Scientist: The target is a HIT domain-containing protein from Helicobacter: MQYLYSPWRSAYLQEKKKSSECIFCHLSKVDVGQEWVFYKDEICYGVLNAYPYTPAHFMIIPHQHIDSPHLLQEREWLHISKKVLQGINMLYEFGAEGINTGINIKEAGGAGIPEHLHWHILPRFRRDTNFMTSIADCRIYGCDFEEIFNTILSLAKKHLK

The starting binder is a nanobody, numbered sequentially along its chain: QVQLQESGGGLVQAGSSLRLACAATGSSYIIYGMGWYRQAPGKQRGMVAIINRDDFIRYADSVKGRFTISRDNAKNTVYLQMNSLKPEDTATYYCHALEVEDILELDNPDHYWGQGTQVTVSS

Colleague: All structures and binding outcomes here are computed, and none has been tested experimentally.

Scientist: The first mutant changes the binder's Asp54 to Ile, Leu98 to Ile and Leu106 to Glu. In CDR2, Asp54 forms a salt bridge with target Arg124. In CDR3, Leu98 rests against target Tyr51 and Tyr53, and Leu106 against Leu122. What happens?

Colleague: Affinity is expected to fall sharply, so the starting design stays as the baseline. No reliable binding pose emerges. Losing the salt bridge and putting a charge beside a leucine could both hurt.

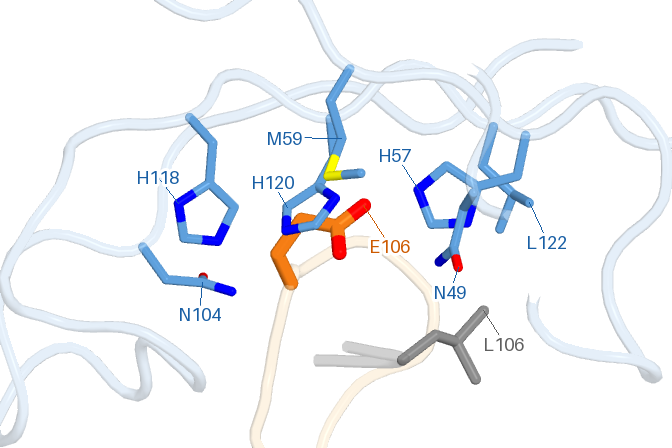
Leu106 to Glu near target His120 and Leu122, with the old side chain gray, the new one orange and target residues blue. Dashes in these pictures mark polar contacts in a single prediction; the text goes by what most predictions agree on, which may be fewer bonds.

Scientist: What about Ile51 to Arg, Phe56 to Glu and Asn108 to Asp? Ile51 grazes target Tyr53, Phe56 nestles among Pro55, Phe125, Ile135 and Cys143, and Asn108 meets Gly112.

Colleague: They are expected to reduce affinity greatly, and the complex is uncertain. A carboxylate probably suits Phe56's nonpolar surroundings poorly.

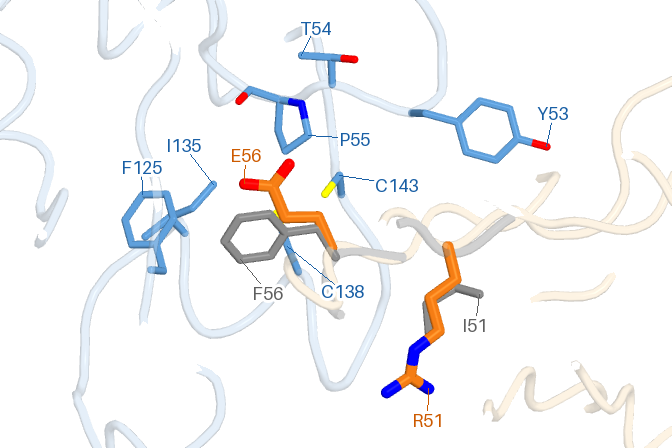
Phe56 to Glu and Ile51 to Arg, with target Tyr53, Pro55 and Phe125.

Scientist: Take Leu98 to Trp, Glu105 to Gln and Asp107 to Ser. Leu98 meets the two target tyrosines, Glu105 skims Asn104 and Gly110, and Asp107 hydrogen-bonds to Arg9 and His118.

Colleague: The prediction is much weaker binding, without a dependable pose. Tryptophan may crowd the tyrosines, and serine may fall short of the histidine.

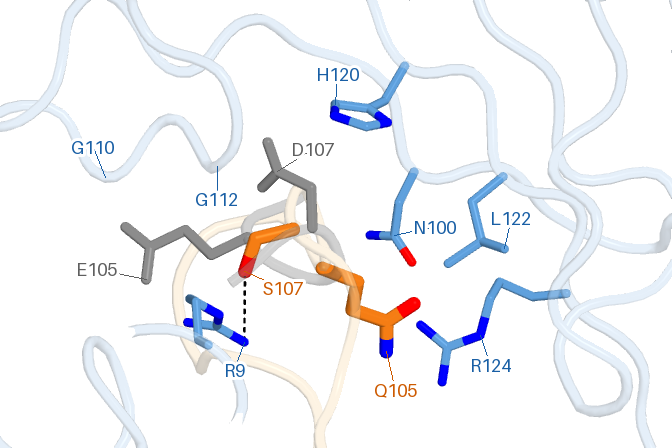
Asp107 to Ser and Glu105 to Gln, with target Arg9, Gly110 and His120.

Scientist: And Asp54 to Lys, Phe56 to Trp and Asp107 to Ser? These positions contact target Arg124, the Phe125 patch and His118, respectively.

Colleague: Again, a large loss of affinity is expected, with no clear placement. Lysine would put a positive charge beside Arg124, plausibly replacing attraction with repulsion.

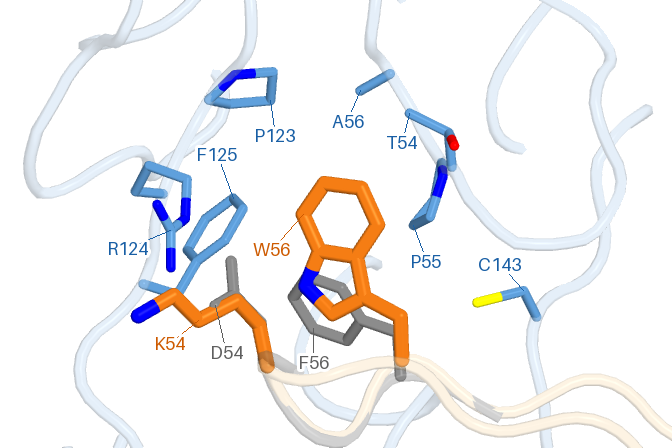
Phe56 to Trp and Asp54 to Lys, with target Pro55, Arg124 and Phe125.

Scientist: Suppose Asp107 to Ser comes with Ile50 to Lys and Tyr59 to Glu. Besides Asp107's histidine contacts, Ile50 lies against target Pro52 and Tyr53, and Tyr59 against Tyr141.

Colleague: That is expected to reduce affinity severely. The pose is unresolved, but charged groups seem poor substitutes for side chains covering these rings.

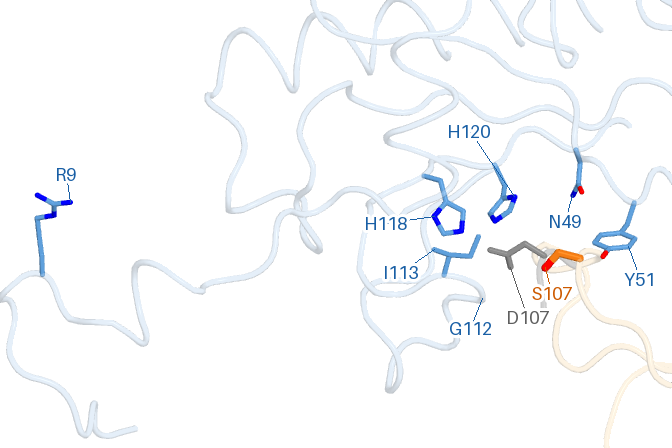
Asp107 to Ser, with target Arg9, His118 and His120.

Scientist: How about Gly35 to Ile, Asp54 to Glu and Tyr59 to Asp? Gly35, in CDR1, brushes target Tyr53, while the others contact Arg124 and Tyr141.

Colleague: Predicted affinity drops steeply, and no trustworthy complex forms. Glutamate keeps the charge at 54, so length may matter too, though either accompanying substitution could be responsible.

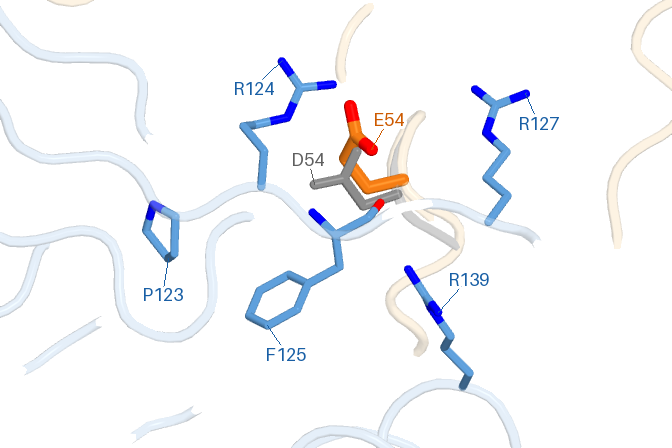
Asp54 to Glu, with target Arg124, Phe125 and Arg139.

Scientist: Next are Gly33 to Ile and Asp55 to Tyr. Gly33 hardly reaches target Tyr53, and Asp55 leans on Arg139.

Colleague: Expect far lower affinity, with the pose undetermined. Isoleucine may not fit the glycine's space, and tyrosine removes a negative charge near target arginines.

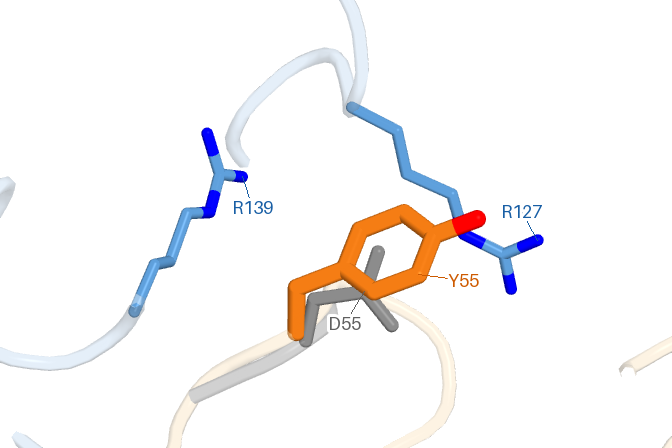
Asp55 to Tyr, with target Arg127 and Arg139.

Scientist: What of Gly33 to Glu, Ile57 to Phe and Ile103 to Leu? Gly33 borders target Tyr53, Ile57 pairs its backbone with Cys138 and Cys143, and Ile103 touches Asn100 and Leu122.

Colleague: These are expected to reduce affinity, though less drastically. The pose remains doubtful. Another side chain at 33 again suggests limited room there.

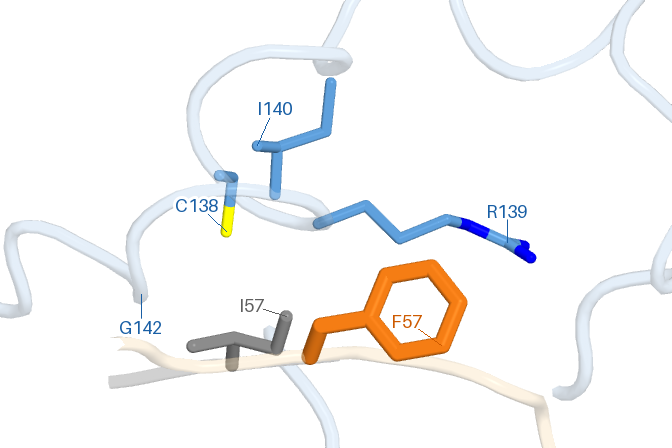
Ile57 to Phe, with target Cys138, Arg139 and Gly142.

Scientist: Consider Asp54 to Gln and Asp107 to Ala, at the contacts with target Arg124 and His118.

Colleague: Binding is predicted to weaken greatly, leaving no credible pose. Both carboxylates disappear, probably taking the salt bridge and the histidine hydrogen bond with them.

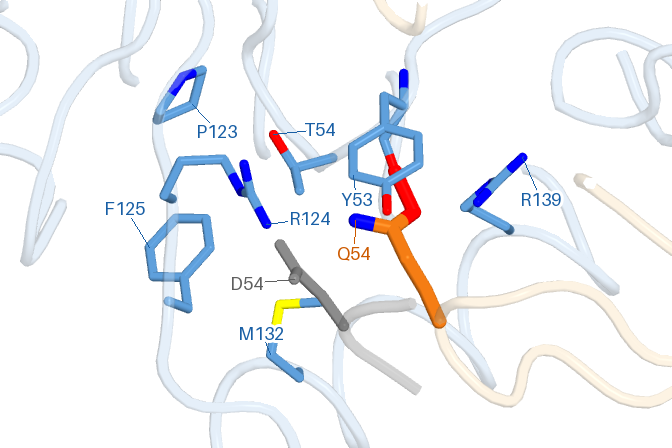
Asp54 to Gln, with target Arg124, Phe125 and Arg139.

Scientist: And Gly35 to Leu with Leu98 to Glu? Both sit by target Tyr53, and Leu98 also touches Tyr51.

Colleague: A major reduction in affinity is expected. Without a settled pose, I can only infer crowding at 35 or lost nonpolar packing at 98.

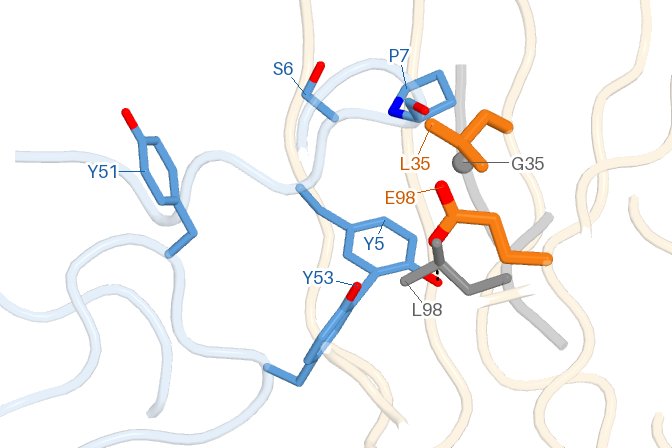
Leu98 to Glu and Gly35 to Leu, with target Tyr51 and Tyr53.

Scientist: Now Asp54 to Leu, Leu104 to Met and Pro109 to Leu. Asp54 pairs with target Arg124, Leu104 lies along Asn100, Thr101 and Gly102, and Pro109 meets Tyr51.

Colleague: Modelled affinity is far below the baseline's, and the placement is unreliable. The salt bridge cannot form, and losing proline may loosen CDR3.

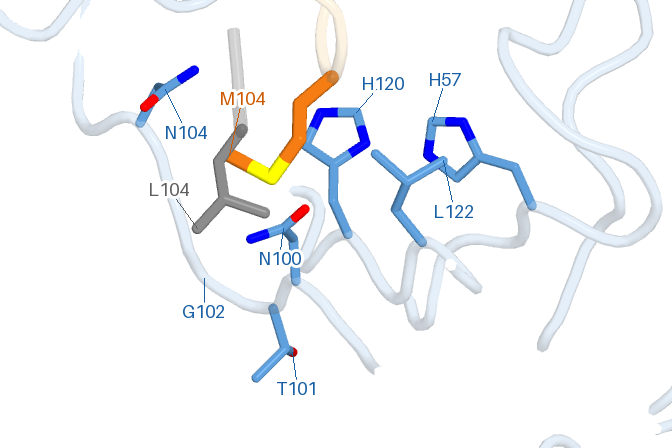
Leu104 to Met, with target Asn100, Gly102 and Asn104.

Scientist: What about Ile57 to Thr and Asp107 to Glu? Ile57 touches target Gly142 alongside its backbone bonds, and Asp107 contacts Arg9, His118 and His120.

Colleague: Affinity is expected to stay about the same, so the baseline stands. Thr57 hydrogen-bonds to target Gly142's backbone, and Glu107 to Asn104, Gly112 and both histidines. However, the backbone pairing at 57 goes, as does packing by binder Leu106, Asn108 and Pro109. Gains and losses may cancel.

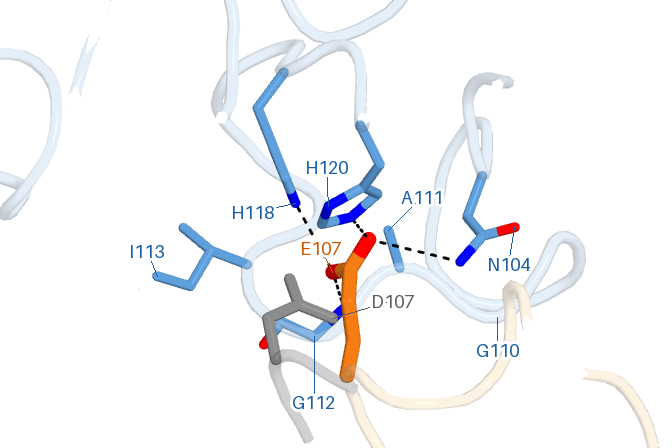
Asp107 to Glu, with target Asn104, His118 and His120.

Scientist: Then Ile51 to Tyr and Leu98 to Tyr? Ile51 only just reaches target Tyr53, while Leu98 sits against it and Tyr51.

Colleague: This pair is expected to reduce affinity substantially, with no convincing pose. Every replacement of Leu98 has accompanied a large predicted loss, suggesting a shape-specific fit, although none is isolated.

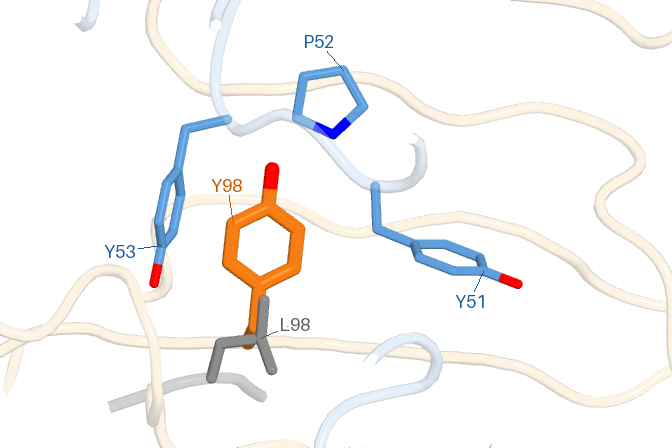
Leu98 to Tyr, with target Tyr51, Pro52 and Tyr53.

Scientist: How do Arg58 to Asn and Ile103 to Tyr fare? Arg58 lies against target Pro52 and Phe145, and Ile103 against Asn100 and Leu122.

Colleague: They are expected to enhance affinity, and this mutant becomes the baseline. Asn58 retains the Phe145 contact. Tyr103 keeps both old partners and also packs against and hydrogen-bonds to target Arg124, though some other CDR3 contacts lapse. A ring with a hydroxyl plausibly suits this partly polar surface, but either substitution could supply the gain.

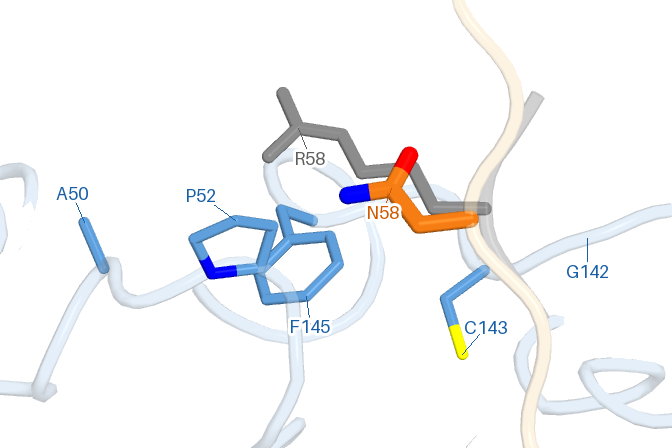
Arg58 to Asn, with target Pro52 and Phe145.

Scientist: From that baseline, take Ile57 to Ala and His111 to Lys. Ile57 has its backbone bonds and touches target Arg139 and Gly142, while His111 now just brushes Tyr51.

Colleague: Predicted affinity falls a long way, and the pose becomes uncertain. A branched side chain at 57, which isoleucine and threonine share, may support this segment better than alanine.

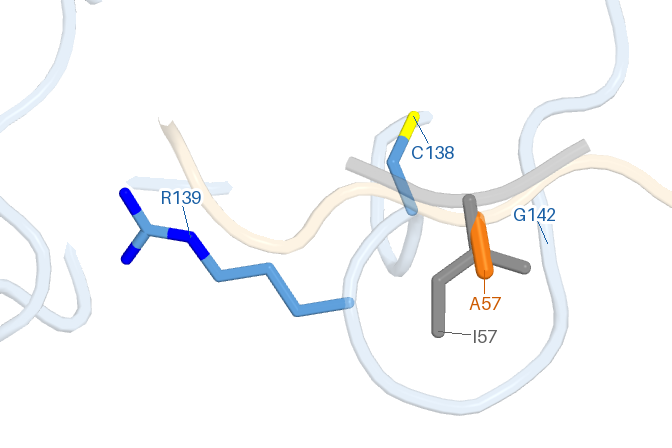
Ile57 to Ala, with target Cys138, Arg139 and Gly142.

Scientist: And Asp55 to Gly with Asp107 to Glu? Asp55 now forms a salt bridge with target Arg127, and Asp107 hydrogen-bonds to Gly112, His118 and His120.

Colleague: The combination is expected to reduce affinity, so neither is kept. Glu107 preserves those bonds and adds target Asn104 and Trp8 as contacts, but Gly55 scarcely reaches the arginines. Since Glu107 appeared earlier without a net loss, the missing Asp55 side chain is the likelier cause.

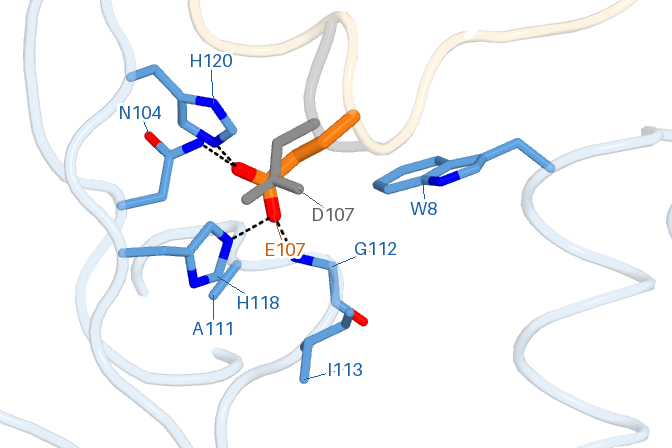
Asp107 to Glu, with target Trp8, Asn104, His118 and His120.

Scientist: What about Arg53 to Ile, His96 to Asn and Asp110 to Tyr? Binder Arg53 sits near the like-charged target Arg124, His96 packs against and hydrogen-bonds to target Tyr53, and Asp110 has no lasting partner.

Colleague: Together they are expected to enhance affinity, and all three enter the baseline. Ile53's backbone bonds to target Arg127, Asn96 keeps the Tyr53 hydrogen bond, and binder His111 regains its bond to Tyr51. Relief of charge repulsion is a plausible contributor. Tyr110 makes no consistent contact, so its role is unexplained.

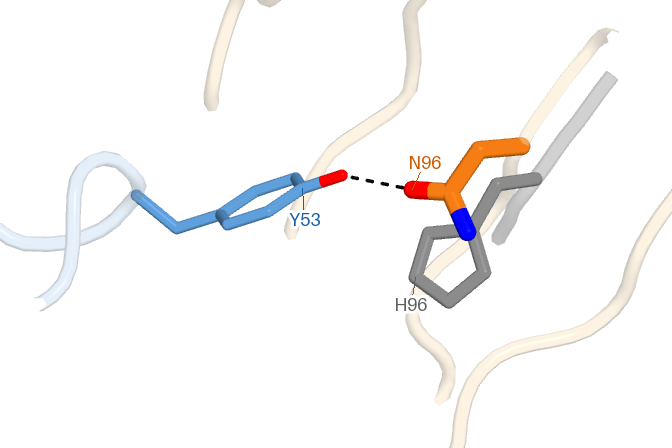
His96 to Asn, with target Tyr53.

Scientist: And Tyr32 to Pro with Leu104 to His? Tyr32 rests on target Tyr53 and Thr54, while Leu104 touches Gly102 and bonds through its backbone to Asn104.

Colleague: A large drop in affinity is expected, with no secure pose, so the baseline holds. Proline may distort CDR1, and histidine may fit poorly against the target strand.

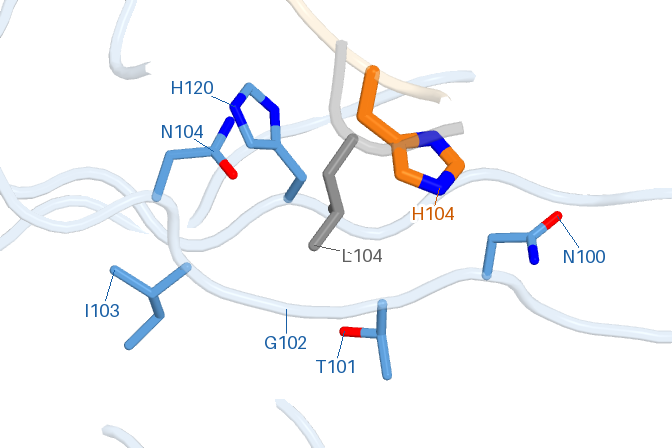
Leu104 to His, with target Asn100, Gly102 and Asn104.

Scientist: Which design is best overall?

Colleague: The one carrying Arg53 to Ile, Arg58 to Asn, His96 to Asn, Ile103 to Tyr and Asp110 to Tyr. It has a confidently modelled interface and is expected to bind far better than the start: QVQLQESGGGLVQAGSSLRLACAATGSSYIIYGMGWYRQAPGKQRGMVAIINIDDFINYADSVKGRFTISRDNAKNTVYLQMNSLKPEDTATYYCNALEVEDYLELDNPYHYWGQGTQVTVSS

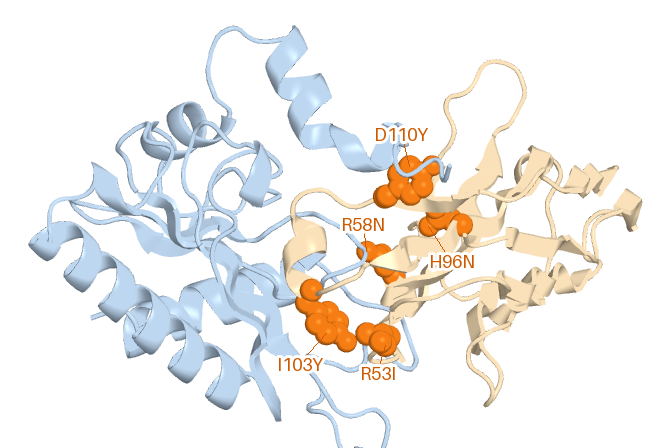
The final complex, with the target pale blue, the binder pale orange and the changed side chains as orange spheres.

Scientist: So what does this target want from a binder?

Colleague: The predictions favor acidic residues facing its arginines and histidines: Asp54 at target Arg124, Asp55 near Arg127 and Arg139, and aspartate, or perhaps glutamate, at 107 beside His118 and His120. They favor nonpolar packing from binder Tyr32, Ile50 and Leu98 around target Tyr53, Phe56 against Pro55 and Phe125, Tyr59 against Tyr141, and Leu104 against Gly102. Binder Ile57 supplies backbone pairing, Asn96 a bond to Tyr53, and Tyr103 a reach to Arg124.

They disfavor positive charge near Arg124, charges in the nonpolar contacts, bulk at binder Gly33 and Gly35, and shortening residue 107. Because every mutant combines substitutions, each single-position preference remains an inference.